The target is an Archease domain-containing protein from Streptomyces.

Target sequence: MHPEGAATRHGGVPRGGHRGVPHTADLRVEAWAPTREECLAHAVRGVCESFLDLTGAARVRTRDVVIRADSDADLLVGLLDEIVYWLDTADEVPVDVELAPVPEGLRAGLHMADASSLPVTGAAPKAVTLHDLDISHRPEGWTCSVTLDV

Starting minibinder: DIREYLSKRYGMSDEEIYELYKHLKRVRDIYIREHGEDELNSEEFKELMAKLATRLLISEGRLSPEQRKFLKENPDKVYEIVKELFEVFEKLEQ

A model of the two together, with the target as the first chain:
Amino acid sequence: MHPEGAATRHGGVPRGGHRGVPHTADLRVEAWAPTREECLAHAVRGVCESFLDLTGAARVRTRDVVIRADSDADLLVGLLDEIVYWLDTADEVPVDVELAPVPEGLRAGLHMADASSLPVTGAAPKAVTLHDLDISHRPEGWTCSVTLDV
Amino acid sequence: DIREYLSKRYGMSDEEIYELYKHLKRVRDIYIREHGEDELNSEEFKELMAKLATRLLISEGRLSPEQRKFLKENPDKVYEIVKELFEVFEKLEQ
Repeated sequence: MHPEGAATRHGGVPRGGHRGVPHTADLRVEAWAPTREECLAHAVRGVCESFLDLTGAARVRTRDVVIRADSDADLLVGLLDEIVYWLDTADEVPVDVELAPVPEGLRAGLHMADASSLPVTGAAPKAVTLHDLDISHRPEGWTCSVTLDV
Repeated sequence: DIREYLSKRYGMSDEEIYELYKHLKRVRDIYIREHGEDELNSEEFKELMAKLATRLLISEGRLSPEQRKFLKENPDKVYEIVKELFEVFEKLEQ
């Protein structure tokens, strides 16, 4: 393990010292699509695939919800909050989503699988707080990016 | 107030503290959607908030191993932090 800053974490920042930096594999999910809703759906799938193998996942239920938000970035955060919420409260992850715009945000059909039924391939997201989140509309389509802190 | 406590004890910036509040509020809103506002007094809700807040504090703050253990072992005290965050920020948003 080699620190980026060559510092050992031990109570401070000494002159001429060293520091341990958390061994974080910054896991970046990038998505793109012709529409916002498709881009958001790809972002959700990308996050779930970052820690689970979704191949052949069995859908055990569909949860139909409305994500309320005033901005595209808040819609993305809201969808990621759903992932953490259902994982924490029901041990479920959305292995597929169907999204449609509504006046107050997005209507989301979340197609859930039992998380314990899927092979683990990475660390689950610790929190809904994600670094470097972006969602942009360009002439060629939509892009999303999130960096997971695992 | 709780913001000063989190800043001094856990090294959190004002922005990080506000982001913590926003995430907790969004999860509370999901809980209300699923269970109704009357269920905010339930032990299930309190346990969910304490679990989430503990993970968020550990992820965003600058905590020693002893501080991380304390939060994990004291969910009732973590929930008091959550309540104080809601009180402070909801008054500011009014």

All structures and binding outcomes here are computed predictions, not measurements.

The first variant, p.Arg33Asp, greatly reduces predicted binding. In the starting design, our initial incumbent, Arg33 on helix 2 rests against target Val65 and forms a salt bridge with target Glu82. Aspartate holds no steady contact, probably because it is short and shares Glu82's charge. The binder shifts, and a new salt bridge from its Lys22 to target Asp74 does not compensate.

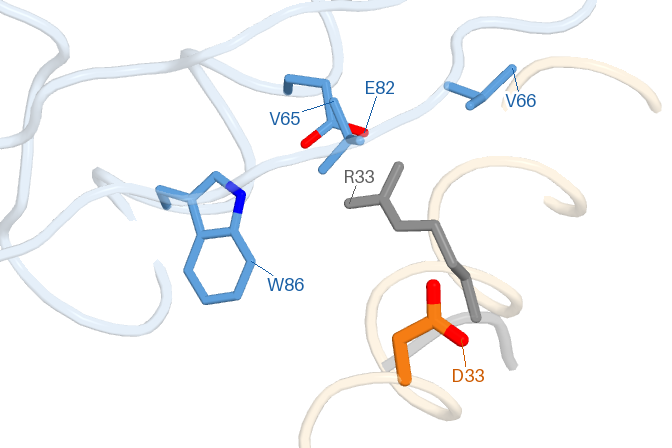
p.Arg33Asp near target Val65, Glu82 and Trp86, with the old side chain gray, the new one orange and target residues blue. Here and below, any dashes link polar atoms that lie close in one sampled model; the text goes by what most predictions agree on, which may be fewer bonds.

Next door, p.Glu34Gln is computed to be strongly unfavorable. Glutamine keeps the glutamate's packing against target Trp86 and adds a hydrogen bond to target Tyr85, while binder Ser59 loses one to target Asp149. That trade hardly explains so large a drop; the missing negative charge may matter.

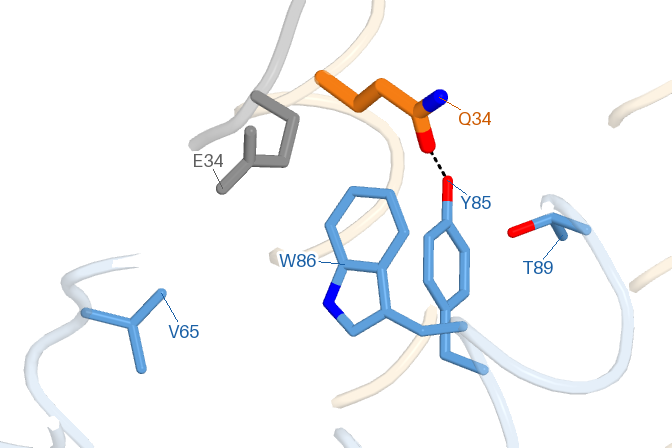
p.Glu34Gln beside target Tyr85 and Trp86.

The calculation heavily disfavors p.Arg33Leu/p.Glu34Tyr/p.Leu56Arg. It removes both charges just tested and puts a new one on helix 4, where Leu56 lay against target Ala127. No reliable binding arrangement emerges, and the blame cannot be divided among the three.

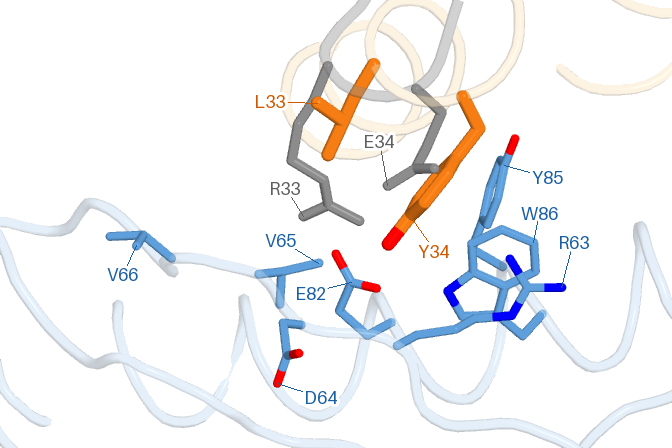
p.Arg33Leu and p.Glu34Tyr near target Val65, Glu82 and Trp86.

With p.Arg26Lys/p.Glu34Leu/p.Leu56Lys, predicted binding again falls sharply. Arg26, on helix 2, touched target Val77 and paired with target Asp81. Lysine preserves that charge, but the other mutations swap charged and hydrophobic side chains, and the binder's placement becomes too uncertain to read contacts from.

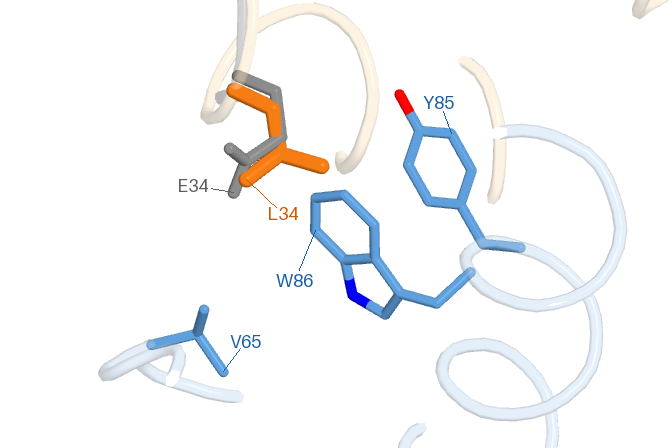
p.Glu34Leu overlaid on the incumbent's pose, near target Tyr85 and Trp86.

On its own, p.Glu34Leu is predicted to destabilize the complex severely. Leucine might seem a natural partner for target Trp86, yet the binder finds no dependable pose. This mutation alone could account for the previous result, and together with glutamine it suggests that the carboxylate is valuable.

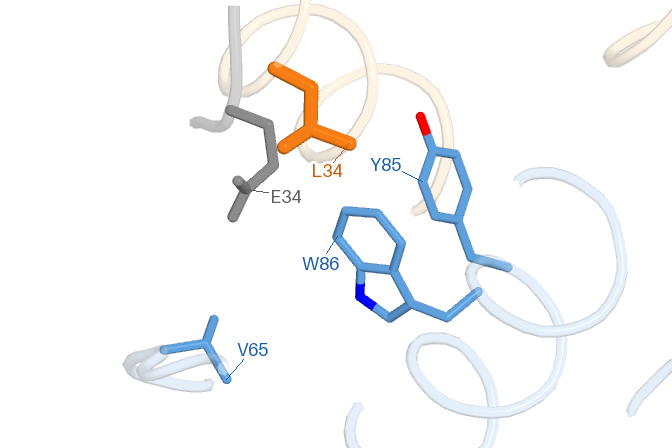
p.Glu34Leu with target Val65, Tyr85 and Trp86.

For p.Tyr31Arg, predicted binding is reduced. Tyr31 on helix 2 leaned on target Tyr85, whereas arginine only grazes target Thr89, with the binder docked differently. A flexible, charged side chain may be a poor substitute for a ring here.

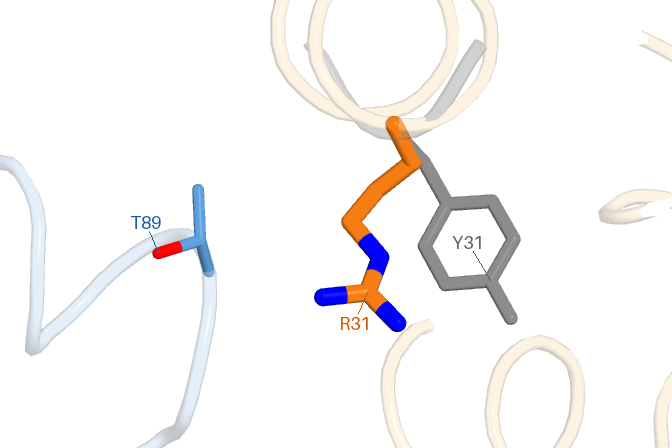
p.Tyr31Arg near target Thr89, with the old binder overlaid on the new pose.

The variant p.Ile30Arg/p.Tyr31Ile/p.Arg33Tyr is computed to be highly unfavorable. Ile30 sat against target Asp81, Glu82 and Tyr85, so these mutations rebuild much of helix 2's binding face at once. No trustworthy pose results, and an arginine at position 30 evidently does not rescue this combination.

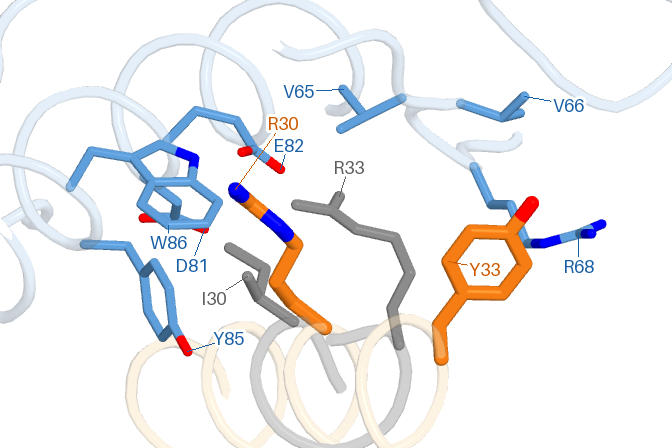
p.Ile30Arg and p.Arg33Tyr overlaid on the incumbent's pose, near target Asp81, Glu82 and Tyr85.

Predicted binding drops steeply with p.Arg33Ala. Alanine is too small to replace the packing on target Val65, cannot pair with target Glu82, and leaves the docking unresolved. Since it adds no negative charge, repulsion is unlikely to be the whole story for the earlier aspartate.

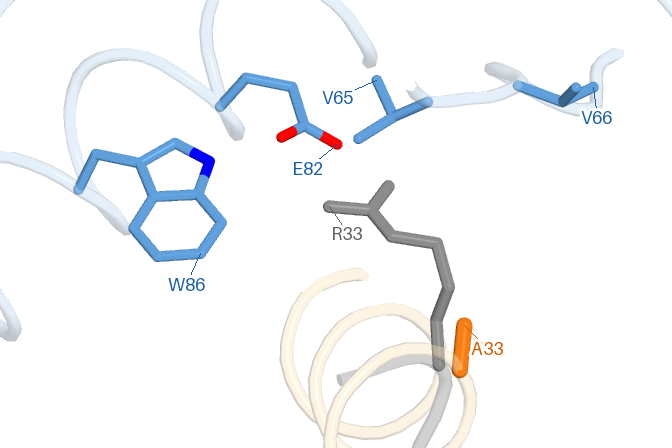
p.Arg33Ala overlaid on the incumbent's pose, near target Val65 and Glu82.

The mutation p.Arg33Leu, alone this time, is strongly disfavored by the calculation. Leucine could in principle cover target Val65, but it offers target Glu82 nothing, and the pose is again uncertain. Hydrophobic bulk appears insufficient.

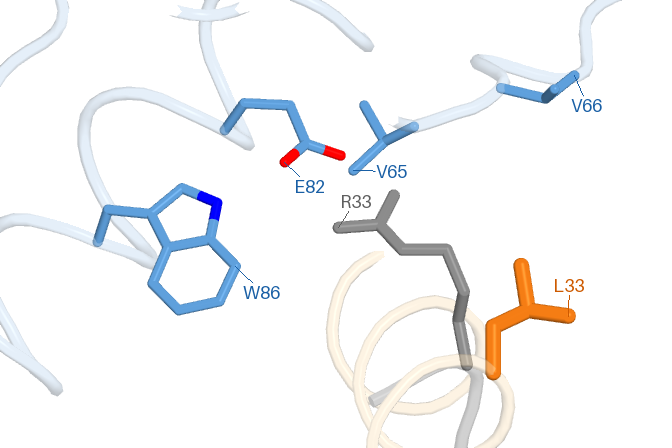
p.Arg33Leu overlaid on the incumbent's pose, beside target Val65 and Glu82.

Combining p.Ile30Val/p.Arg33Lys/p.Arg55Tyr is predicted to destabilize the complex greatly. The first two mutations are conservative. The third removes a helix 4 arginine that bridged to target Asp88, lay along target Lys126 and hydrogen-bonded to its backbone. With three changes and no credible pose, lysine at 33 cannot be judged separately.

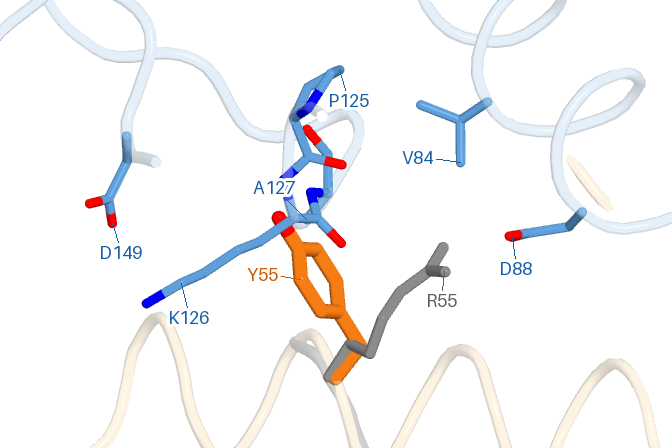
p.Arg55Tyr overlaid on the incumbent's pose, near target Asp88 and Lys126.

With p.Tyr31Phe, predicted binding is essentially unchanged. The ring remains, though it now only brushes target Tyr85. The hydroxyl seems dispensable, but removing it brings no clear gain, so the incumbent stays.

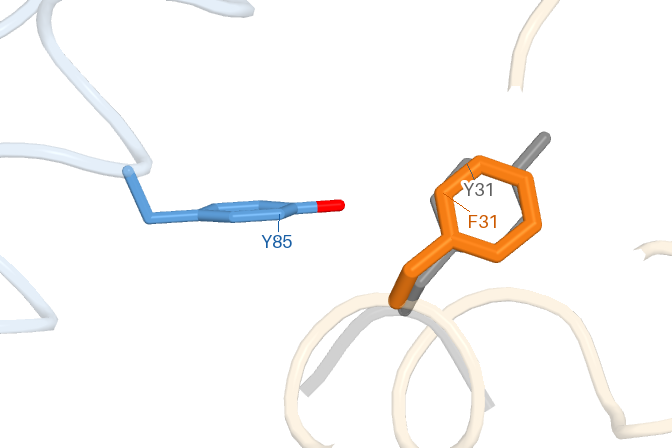
p.Tyr31Phe next to target Tyr85.

The calculation finds p.Arg33Gln very unfavorable. Glutamine can donate hydrogen bonds, but it is shorter than arginine and neutral, and the binder has no well-defined placement. All four single replacements at this position point to a need for reach and positive charge toward target Glu82.

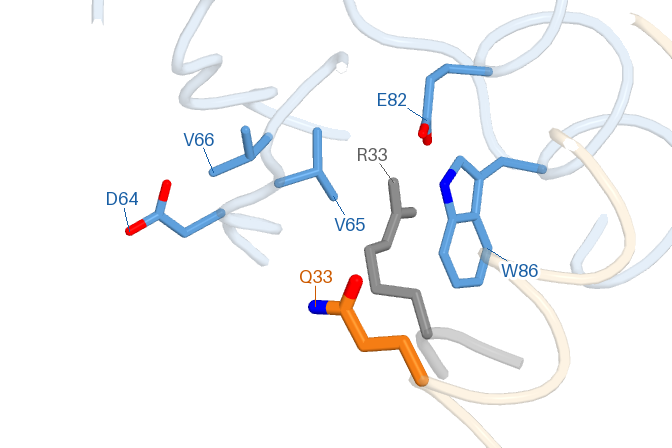
p.Arg33Gln near target Val65, Glu82 and Trp86.

Predicted binding is much reduced by p.Arg33Lys/p.Leu48Val/p.Lys51Phe. On helix 4, Leu48 packed against target Tyr85 and Thr89, and Lys51 paired with target Asp88. Shortening one and neutralizing the other could each contribute, as could the lysine at 33, but no convincing pose is available to tell.

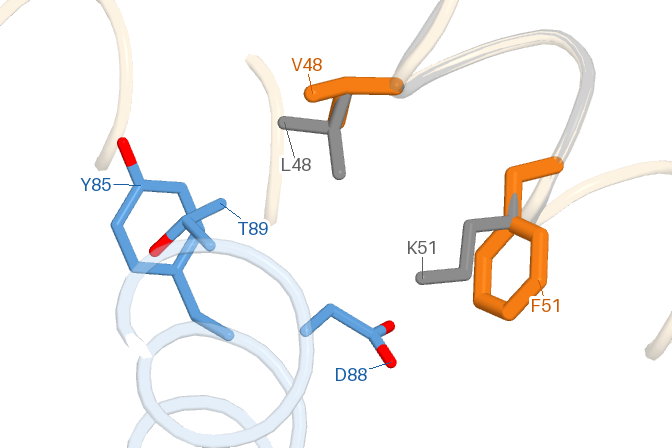
p.Leu48Val and p.Lys51Phe overlaid on the incumbent's pose, near target Tyr85, Asp88 and Thr89.

The single mutation p.Arg55Leu is computed to be unfavorable. Leucine still touches target Lys126 but gives up the backbone hydrogen bond and the salt bridge to target Asp88. Binder Lys51 gains packing on Asp88, while Arg26 loses packing on target Asp81. The lost polar contacts are a plausible cost, with too little gained to offset them.

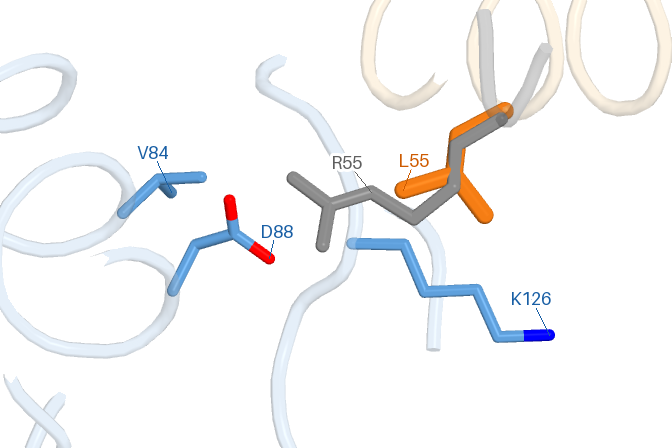
p.Arg55Leu with target Val84, Asp88 and Lys126.

For p.His23Thr/p.Tyr31Ile/p.Glu60His, the calculation predicts marked destabilization. His23 had only skimmed target Asp81 and Val128, and Glu60 target Thr129; neither replacement holds a contact. Ile31 still meets target Tyr85, but binder Val27 no longer does. The Lys51 salt bridge and Ser59 hydrogen bond also vanish, so the damage extends beyond the mutated sites.

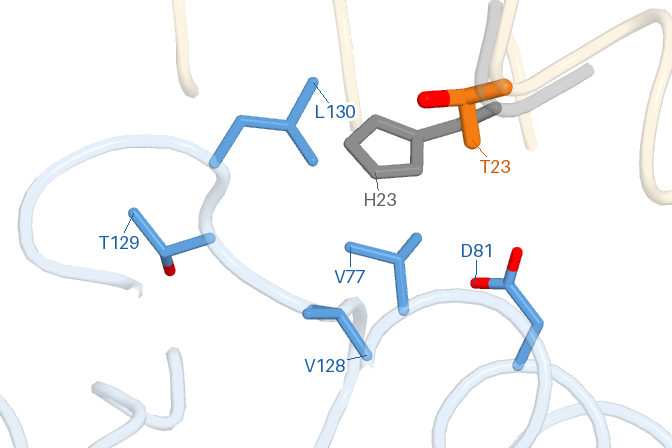
p.His23Thr near target Asp81 and Val128.

With p.Arg26Asn, predicted binding is greatly improved, and this variant becomes the incumbent. Asparagine trades arginine's salt bridge to target Asp81 for a hydrogen bond, still packing on that residue while releasing target Val77. Binder His23 now settles against Asp81 and hydrogen-bonds to the backbone of target Val128, and Lys22 pairs with target Asp74, although Ile30 loses its Asp81 contact. The shorter side chain may let this part of helix 2 seat more closely, a benefit that would outweigh one salt bridge.

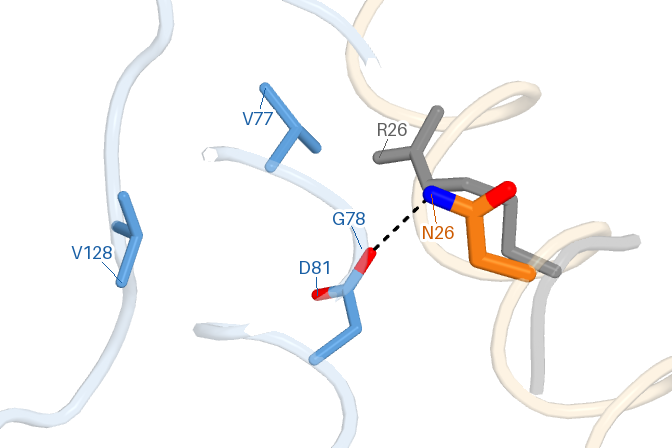
p.Arg26Asn with target Val77, Asp81 and Val128.

Added to that background, p.Glu19Met/p.Val27Phe/p.Arg55Asn is favored by the calculation and takes over as the incumbent. On helix 2, Met19 keeps the packing on target Leu130 but gives up glutamate's hydrogen bonds to the backbone of Leu130 and His131. Val27 reached only target Tyr85, whereas the larger Phe27 spans target Asp81, Val84 and Tyr85. Asn55, like leucine before it, retains only the packing on target Lys126.

Elsewhere, binder Glu34 gains a salt bridge to target Arg63, Lys51 packs on target Asp88, and Glu60 on target Thr129. Binder Tyr31 and Glu34 lose touch with target Tyr85, and Ser59 loses its hydrogen bond. The broader reach of Phe27 is an attractive explanation, but no mutation is isolated, and Asn55 could be a cost that the others cover.

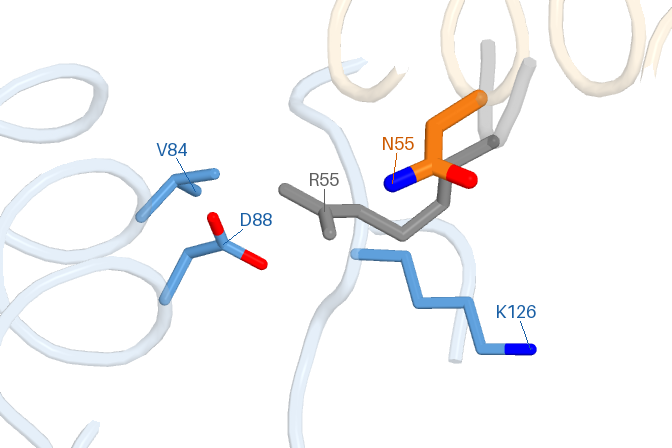
p.Arg55Asn near target Val84, Asp88 and Lys126.

The variant p.Glu15Pro/p.Leu48Asp/p.Glu60Asn is predicted to destabilize the complex. Position 15 has no steady contact before or after, though proline can disturb a helix. Asp48 abandons leucine's packing on target Tyr85 and Thr89. Asn60 only glances off target His131, where glutamate lay against Thr129 and hydrogen-bonded to the Leu130 backbone. The binder picks up contacts through Met19, Leu20 and His35, but Phe27 slips off target Asp81 and Val84, and the Glu34 salt bridge breaks. The incumbent stands.

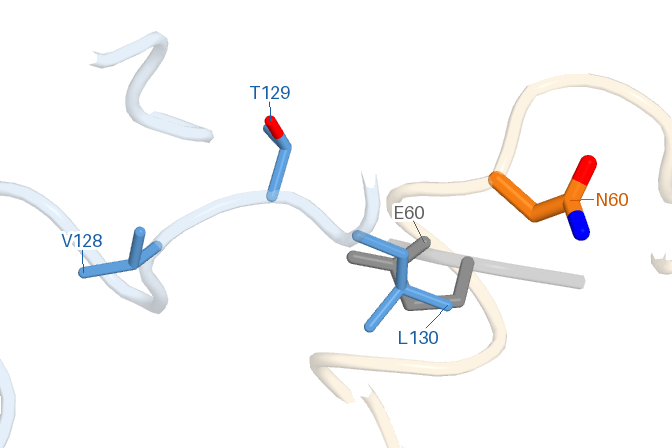
p.Glu60Asn beside target Val128, Thr129 and Leu130.

The best design overall is therefore p.Glu19Met/p.Arg26Asn/p.Val27Phe/p.Arg55Asn, with a confidently modelled interface and predicted binding far better than the start.

Final minibinder: DIREYLSKRYGMSDEEIYMLYKHLKNFRDIYIREHGEDELNSEEFKELMAKLATNLLISEGRLSPEQRKFLKENPDKVYEIVKELFEVFEKLEQ

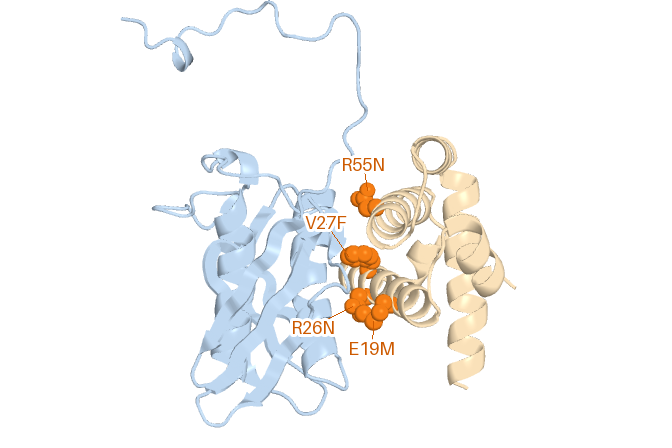
The final complex, with the target pale blue, the binder pale orange and the changed side chains as orange spheres.

The predictions favor a binder whose helices 2 and 4 grip the target helix running from Asp74 to Thr89. The best-supported choices are arginine at binder position 33, reaching target Val65 and Glu82; glutamate at 34, beside target Trp86 and Arg63; and a compact, polar asparagine at 26, against target Asp81. Near target Tyr85, the best design uses hydrophobic Phe27, Ile30 and Leu48, though none was tested alone, and either tyrosine or phenylalanine served at 31. Binder Lys22 and Lys51 pair with target Asp74 and Asp88, while Met19, His23 and Glu60 engage target Val128 to Leu130.

The calculations argue against neutral or acidic residues at 33, removing the charge at 34, arginine at 31, and leucine as a lone change at 55. They also caution against valuing every salt bridge equally: the one at 33 appears essential, while giving up the one at 26 brings the largest predicted gain.